Fitting an antibody to a bacterial response regulator

The site on this response regulator, from Alphaproteobacteria, poses a mixed chemical problem: greasy helical side chains lie beside polar loops and charged groups. A binder must cover the former without stranding the latter.

Target sequence: MILRQSVVAIVDDDPRLLESLGDLLESVGHAVRTFSSPHAFLAGDLLSEIDCLVTDITMPELDGFDLQQMANEKRPDLPVIFITGTHDIATEQRVMDLPRGRFFRKPFNSQELVSAIAGALMAKGPST

Starting antibody Fv: VH: EVQLVESGGGLVQPGGSLRLSCAASGFTISSKFIHWVRQAPGKGLEWVASILANYDMKSYADSVKGRFTISADTSKNTAYLQMNSLRAEDTAVYYCARERDYESETDSGRGLEYWGQGTLVTVSS VL: DIQMTQSPSSLSASVGDRVTITCRASQSISDDLAWYQQKPGSAPSLLIYSASTLASGVPSRFSGSRSGTDFTLTISSLQPEDFATYYCQQNDNILSFTFGQGTKVEIK

A model of the two together, with the target as the first chain:
Amino acid sequence: MILRQSVVAIVDDDPRLLESLGDLLESVGHAVRTFSSPHAFLAGDLLSEIDCLVTDITMPELDGFDLQQMANEKRPDLPVIFITGTHDIATEQRVMDLPRGRFFRKPFNSQELVSAIAGALMAKGPST
Amino acid sequence: EVQLVESGGGLVQPGGSLRLSCAASGFTISSKFIHWVRQAPGKGLEWVASILANYDMKSYADSVKGRFTISADTSKNTAYLQMNSLRAEDTAVYYCARERDYESETDSGRGLEYWGQGTLVTVSS
Amino acid sequence: DIQMTQSPSSLSASVGDRVTITCRASQSISDDLAWYQQKPGSAPSLLIYSASTLASGVPSRFSGSRSGTDFTLTISSLQPEDFATYYCQQNDNILSFTFGQGTKVEIK
């Protein structure tokens, strides 16, 4: 197994969440890139450099599922973890239908999210 | 230095076609949102079309859907607007524009910071 | 579709005047609004983005604000180079924009 620092991208419009989650993931050894909107993430041209995407589901115009589909079209093995403030059964089912779909409701348990990211990164394998 | 240069404007009859080019320098065109904005003589600005070429994302104003096609050629660092079935109301100066660069990872403010000089399209019988 | 209603369509003012231009969105667009200045024969230039943030190099006499769906561009003390046409633009949609009709600021 080749060990290197994983890069996690976070997309969410809440700057407090970006800061707190970013600090948390950095504290456990990840490099973190934060984006306050899906268009900022897409315009950043970072898709080849990240190992995991964490995205809010509910966003205007281009939601987290749209972002997951666009990212996975270019990077089919990129893990995507969803976060949401809603408790919609249809949304939950849509995530569970994805091959490696995982989601967390806000407010989420920090340890469970960190473990899910670590698990997703191990299942993906080392990035080149 | 970021620059955009439009070309391909001219006089065309109704029902005709033109292709506009937007040559970019100082950045890679496929990695940025590129827009076409037009301005009819003595009138205001009208958004026409947008592309983010890296993701093949395209959108069009209702007034041009089905007649205009936006595209980009990364090898020439150039965006295009193919205009078919032209009408008199398409007469305008056509600008190519690029969105501003974000200053930080939490910056998501949008605006058209870079503009070309414009190219005139006249549709007249 | 989001419509932007800009007012007034024109105004006359003297150097040194405080000038206010308004733009109303047909629905909520948060702070996703930009202001542009256009001088005759030139492309537009970006003045303000995110409703109130000055673009690089824009003088501090320009300011923007929002109250609900109402947006205001203010020029605190009009200068000779400020006689131009001003446009608001919503950019709440990821790929598509809508401009206001414009406001021509003319010398009195």

Binder residues carry H: or L: for the heavy or light chain, numbered sequentially along each; target residues have no prefix. All structures and outcomes here are a model's predictions, with no laboratory measurement behind them. Each step alters the reference, the best design so far.

Problem: Step 1 combines H:F33Y, H:Y55D and L:N93G. H:F33 touches H39 and A43, H:Y55 lies against L42, L47, M70 and K74, and L:N93 meets E61. Is predicted binding improved or worsened?

Solution: Greatly worsened, with no reliable pose. Putting a charge on a greasy patch is a plausible cause, though the changes cannot be separated.

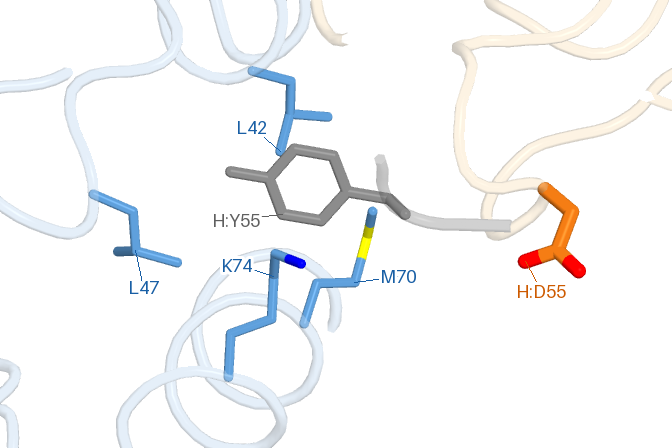
H:Y55D overlaid on the earlier pose near L42, L47, M70 and K74, with the old side chain gray, the new orange and target residues blue. The close-ups each come from a single predicted structure, whose polar contacts are dashed; a bond that most other predictions lack is treated as absent in the text.

Problem: Step 2 makes H:K32R, H:N54Q and H:Y55H. H:K32 grazes A43, H:N54 hydrogen-bonds to D45 and, through backbone, K74, and H:Y55 covers the greasy patch. How does the modelled interaction change?

Solution: It is sharply diminished, and the placement becomes uncertain. Histidine may be too polar for the patch, or glutamine too long to reproduce asparagine's bond.

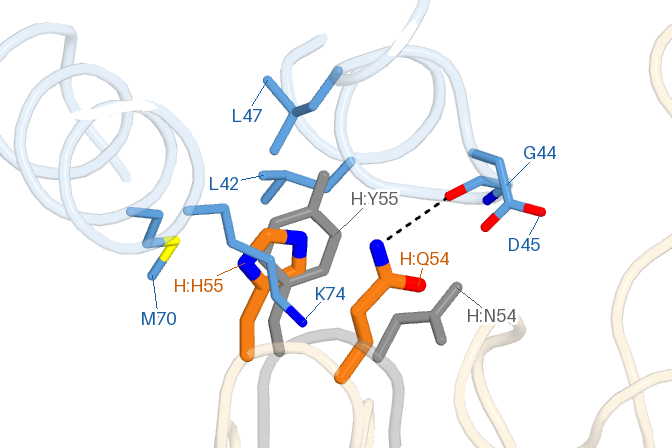
H:Y55H and H:N54Q near L42, D45, L47, M70 and K74.

Problem: Step 3 tries H:T106L, where threonine makes a backbone hydrogen bond to S36. Is predicted recognition compromised?

Solution: No, it is about the same, and the reference stays. Leucine keeps the bond, which needs no particular side chain, and reaches L18 without evident benefit.

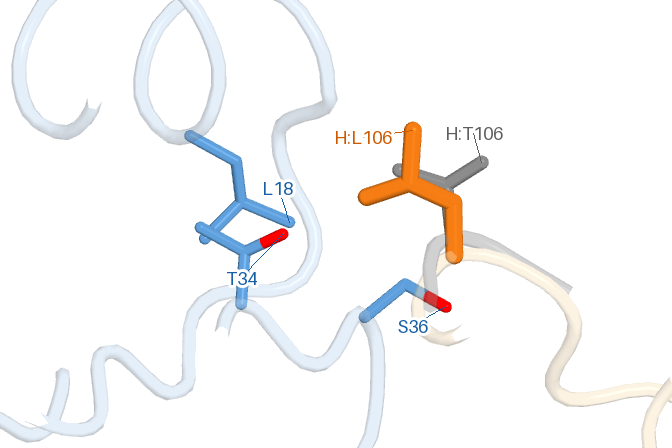
H:T106L beside L18, T34 and S36.

Problem: Step 4 introduces L:S96E in the third light-chain loop, where serine has no lasting target contact. Is binding expected to be weaker or stronger?

Solution: Stronger, and this becomes the reference. Glutamate has no lasting contact either, so the contacts leave the gain unexplained.

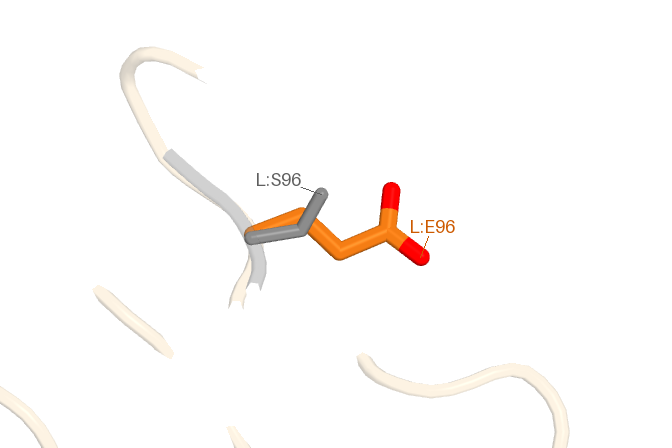
L:S96E, with no target residue near enough to draw.

Problem: Step 5 pairs H:E105M with L:I94K. H:E105 has a backbone hydrogen bond to S36, and L:I94 rests on H39 and L62. Is this a predicted improvement or a regression?

Solution: A large regression, without a dependable pose. Lysine may bring charge where a nonpolar side chain fits, but methionine could also be responsible.

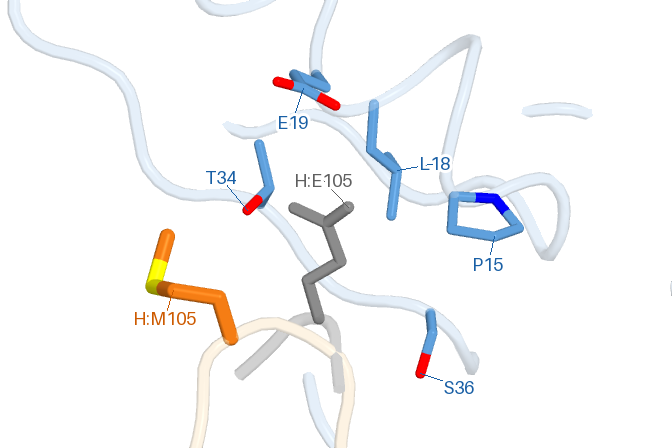
H:E105M overlaid on the earlier pose near L18, T34 and S36.

Problem: Step 6 makes H:S31L, at a serine touching D45, and H:F33Q, at the ring against H39 and A43. What happens to the computed interaction?

Solution: It falls steeply, and no convincing complex forms. Glutamine gives up a flat packing surface and leucine brings hydrocarbon toward an acid; either could be costly.

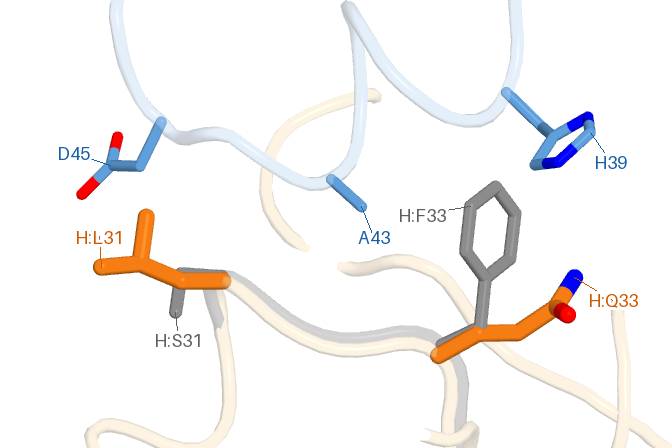
H:S31L and H:F33Q overlaid on the earlier pose near H39, A43 and D45.

Problem: Step 7 tests H:R110W, replacing an arginine that lies against H39. Does modelled recognition suffer?

Solution: Yes, severely; this change alone leaves the pose unresolved. A rigid, neutral ring probably cannot replace a flexible, positive side chain near acidic E61.

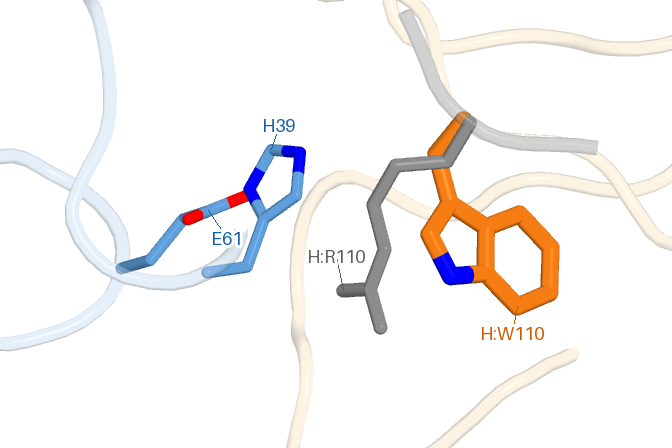
H:R110W overlaid on the earlier pose near H39 and E61.

Problem: Step 8 joins H:N54L and H:Y55A, at the residues bonding to D45 and K74 and covering the L42 patch. Weaker or stronger in the prediction?

Solution: Much weaker, with no settled placement. Alanine likely leaves the patch uncovered, while leucine cannot supply the side-chain bond to D45.

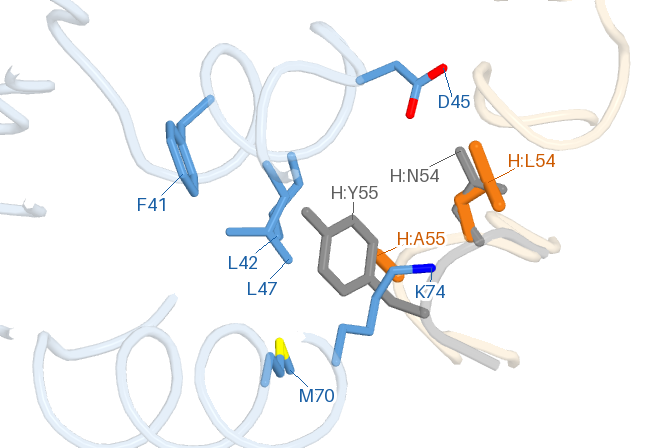
H:Y55A and H:N54L overlaid on the earlier pose near L42, D45, L47, M70 and K74.

Problem: Step 9 applies H:K32H and H:R110Y, whose original residues brush A43 and lean on H39, respectively. Does predicted binding advance or regress?

Solution: It regresses badly, and the model finds no trustworthy pose. This fits step 7's apparent preference for arginine, although H:K32H may contribute.

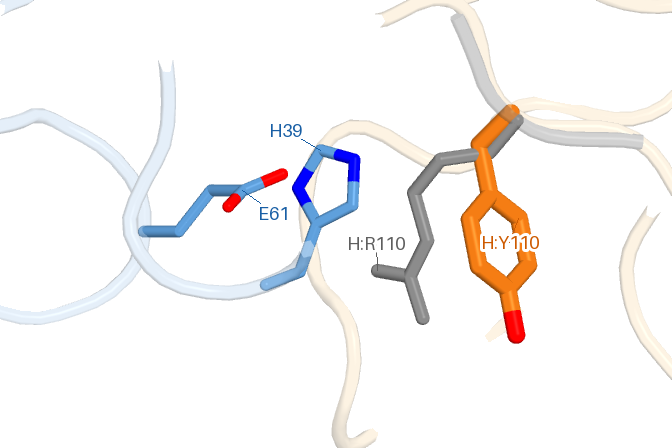
H:R110Y overlaid on the earlier pose near H39 and E61.

Problem: Step 10 combines H:Y55F, on the greasy patch, with H:S104F, at a serine without steady target contact. How is the modelled interaction altered?

Solution: Hardly at all, so neither change is kept. H:F55 retains L42, L47, M70 and K74, suggesting that the ring matters more than the hydroxyl. H:F104 finds no steady partner.

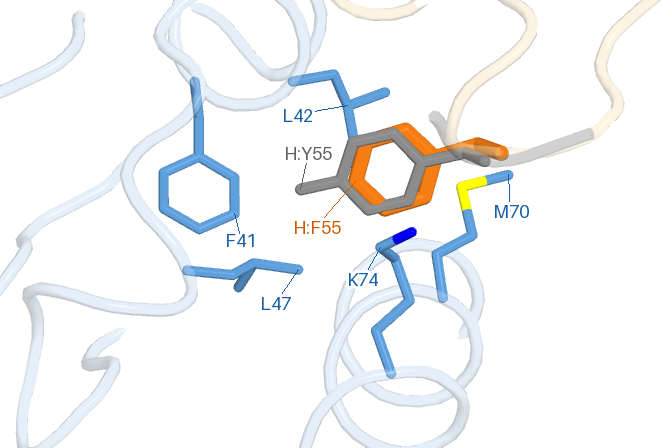
H:Y55F against L42, L47, M70 and K74.

Problem: Step 11 makes H:S31N and H:N54F. The serine touches D45, and the asparagine bonds to D45 and K74. Is recognition predicted to be compromised?

Solution: No, it improves, and both changes enter the reference. H:N31 nestles against G44 and hydrogen-bonds to its backbone. H:F54 loses the D45 bond but packs against L47 and K74, keeping the backbone bond to K74, while H:M57 leaves L42. Either new residue could explain the gain.

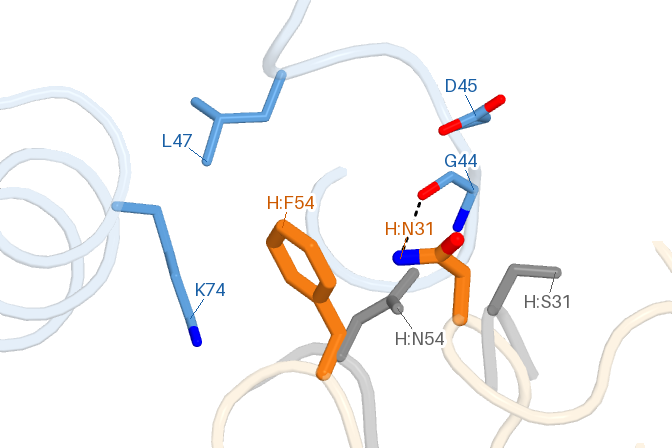
H:S31N and H:N54F near G44, D45, L47 and K74.

Problem: Step 12 is the reversal H:F54N, replacing the ring against L47 and K74 while keeping H:N31. Weaker or stronger, as computed?

Solution: Weaker, so phenylalanine stays. The D45 bond returns and neighbors shift: H:M57 regains L42 and H:Y102 bonds to H39, but H:N31 packs on D45 instead of G44, H:Y102 leaves A43, and H:R110 loses a salt bridge with E61. The ring thus earns credit of its own, probably by extending coverage of the greasy patch.

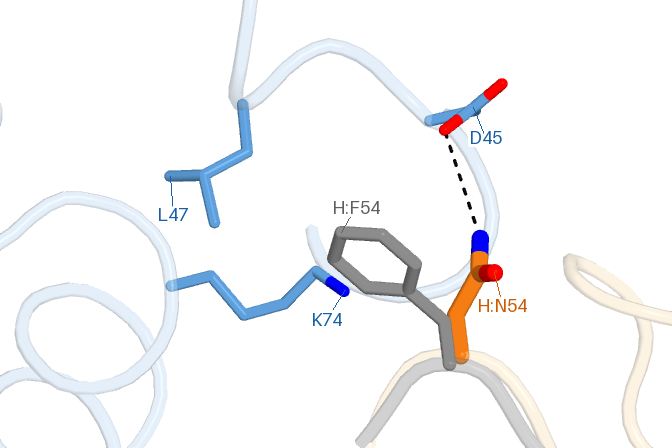
H:F54N beside D45, L47 and K74.

Problem: Step 13 brings H:F54I, H:Y102F and H:R110Y. H:F54 meets L47 and K74, H:Y102 covers H39, A40 and A43, and H:R110 touches H39 and pairs with E61. Improvement or regression in predicted binding?

Solution: A major regression, lacking a credible pose. Tyrosine cannot form the salt bridge, which may be enough, so the other changes are hard to judge.

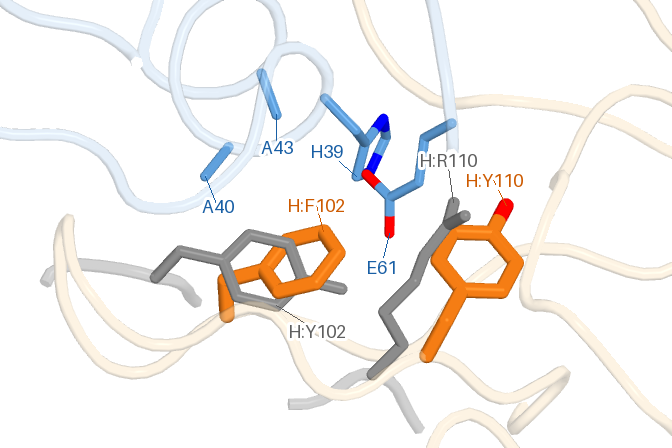
H:Y102F and H:R110Y near H39, A40, A43 and E61.

Problem: Step 14 couples H:F33M, at the ring on H39 and A43, with H:S108T, at a serine bonded to S36 and, through backbone, H39. How does the computed interaction respond?

Solution: It is greatly diminished, with no clear binding position. Methionine may pack less well than the ring, or threonine's branch may crowd the loop.

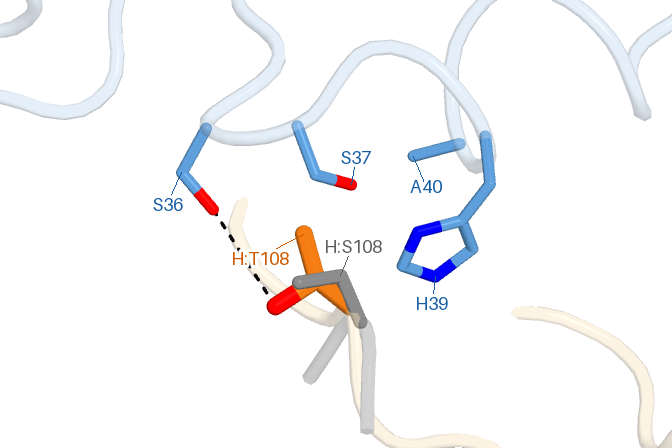
H:S108T near S36, S37, H39 and A40.

Problem: Step 15 makes H:M57R, H:S108D and L:I94L. In the reference, H:M57 touches M70, H:S108 bonds to S36 and H39, and L:I94 meets H39 and E61. Is modelled recognition impaired?

Solution: No, it improves, and all three are carried forward. H:R57 keeps M70 and adds a salt bridge with E73. H:D108 keeps its bonds and adds S37, as suits a carboxylate facing serines. L:L94 packs against H39, L42 and L62, while H:E105 loses packing on T34. Each new contact may help, but none is tested alone.

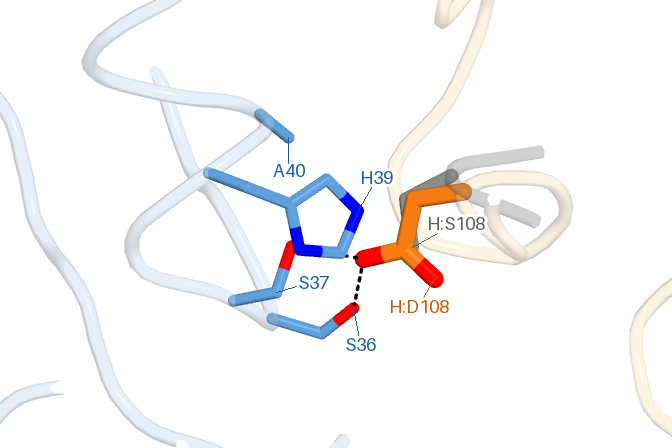
H:S108D near S36, S37, H39 and A40.

Problem: Step 16 combines H:L52R, H:F54T and H:Y55F. H:L52 touches L42, and the two rings together cover L42, L47, M70 and K74. Is expected binding weaker or stronger?

Solution: Far weaker, with no reliable pose. Since H:Y55F is tolerated in step 10, the likelier causes are a charge against L42 and the missing ring at H:54.

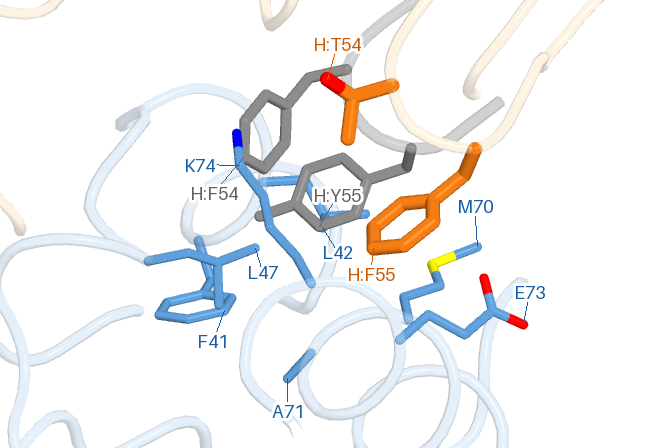
H:Y55F and H:F54T near L42, L47, M70 and K74.

Problem: Step 17 tries H:E105H, where glutamate hydrogen-bonds to T34 and, through backbone, S36. Is predicted binding better or worse?

Solution: Neither; it performs on par and is not adopted. Histidine keeps both bonds and adds packing against L18, F35 and S36, so a negative charge seems unnecessary here.

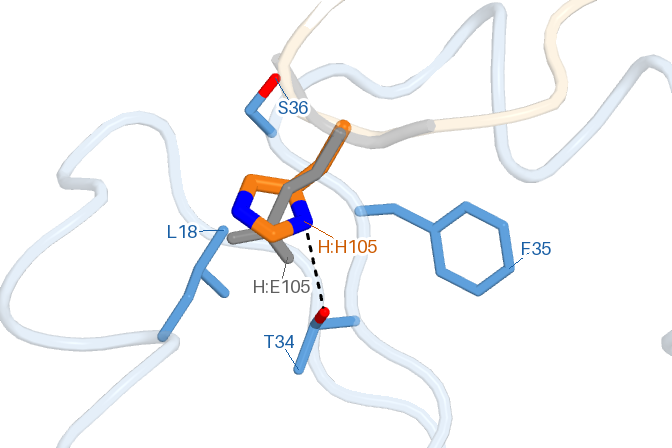
H:E105H beside L18, T34, F35 and S36.

The best design comes from step 15 and carries H:S31N, H:N54F, H:M57R, H:S108D, L:I94L and L:S96E. Its predicted binding is far better than the start's, with moderate confidence in the interface.

Final sequence: VH: EVQLVESGGGLVQPGGSLRLSCAASGFTISNKFIHWVRQAPGKGLEWVASILAFYDRKSYADSVKGRFTISADTSKNTAYLQMNSLRAEDTAVYYCARERDYESETDDGRGLEYWGQGTLVTVSS VL: DIQMTQSPSSLSASVGDRVTITCRASQSISDDLAWYQQKPGSAPSLLIYSASTLASGVPSRFSGSRSGTDFTLTISSLQPEDFATYYCQQNDNLLEFTFGQGTKVEIK

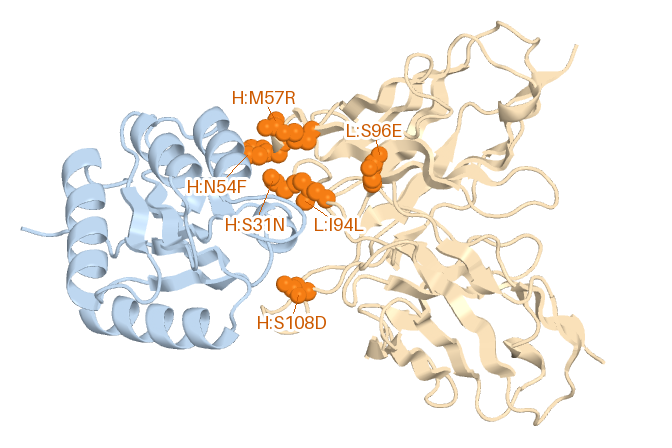
The final complex, with the target pale blue, the binder pale orange and side chains differing from the start as orange spheres.

For this target, the predictions favor aromatic rings at H:54 and H:55 over L42, L47, M70 and K74, supported by leucines at H:52 and L:94. Around H39 and A43, they favor keeping H:F33 and H:Y102, with arginine at H:110 reaching E61. The best design also matches polar partners: H:N31 to the G44 backbone, H:D108 to S36 and S37, and H:R57 to E73, though these changes come only in groups. L:E96 helps for unexplained reasons.

The predictions argue against an aromatic replacement for H:R110 and, less conclusively, against losing the ring at H:33 or placing small, polar or charged side chains on the greasy patch. Extra packing toward L18 from H:105 or H:106 brings no predicted gain.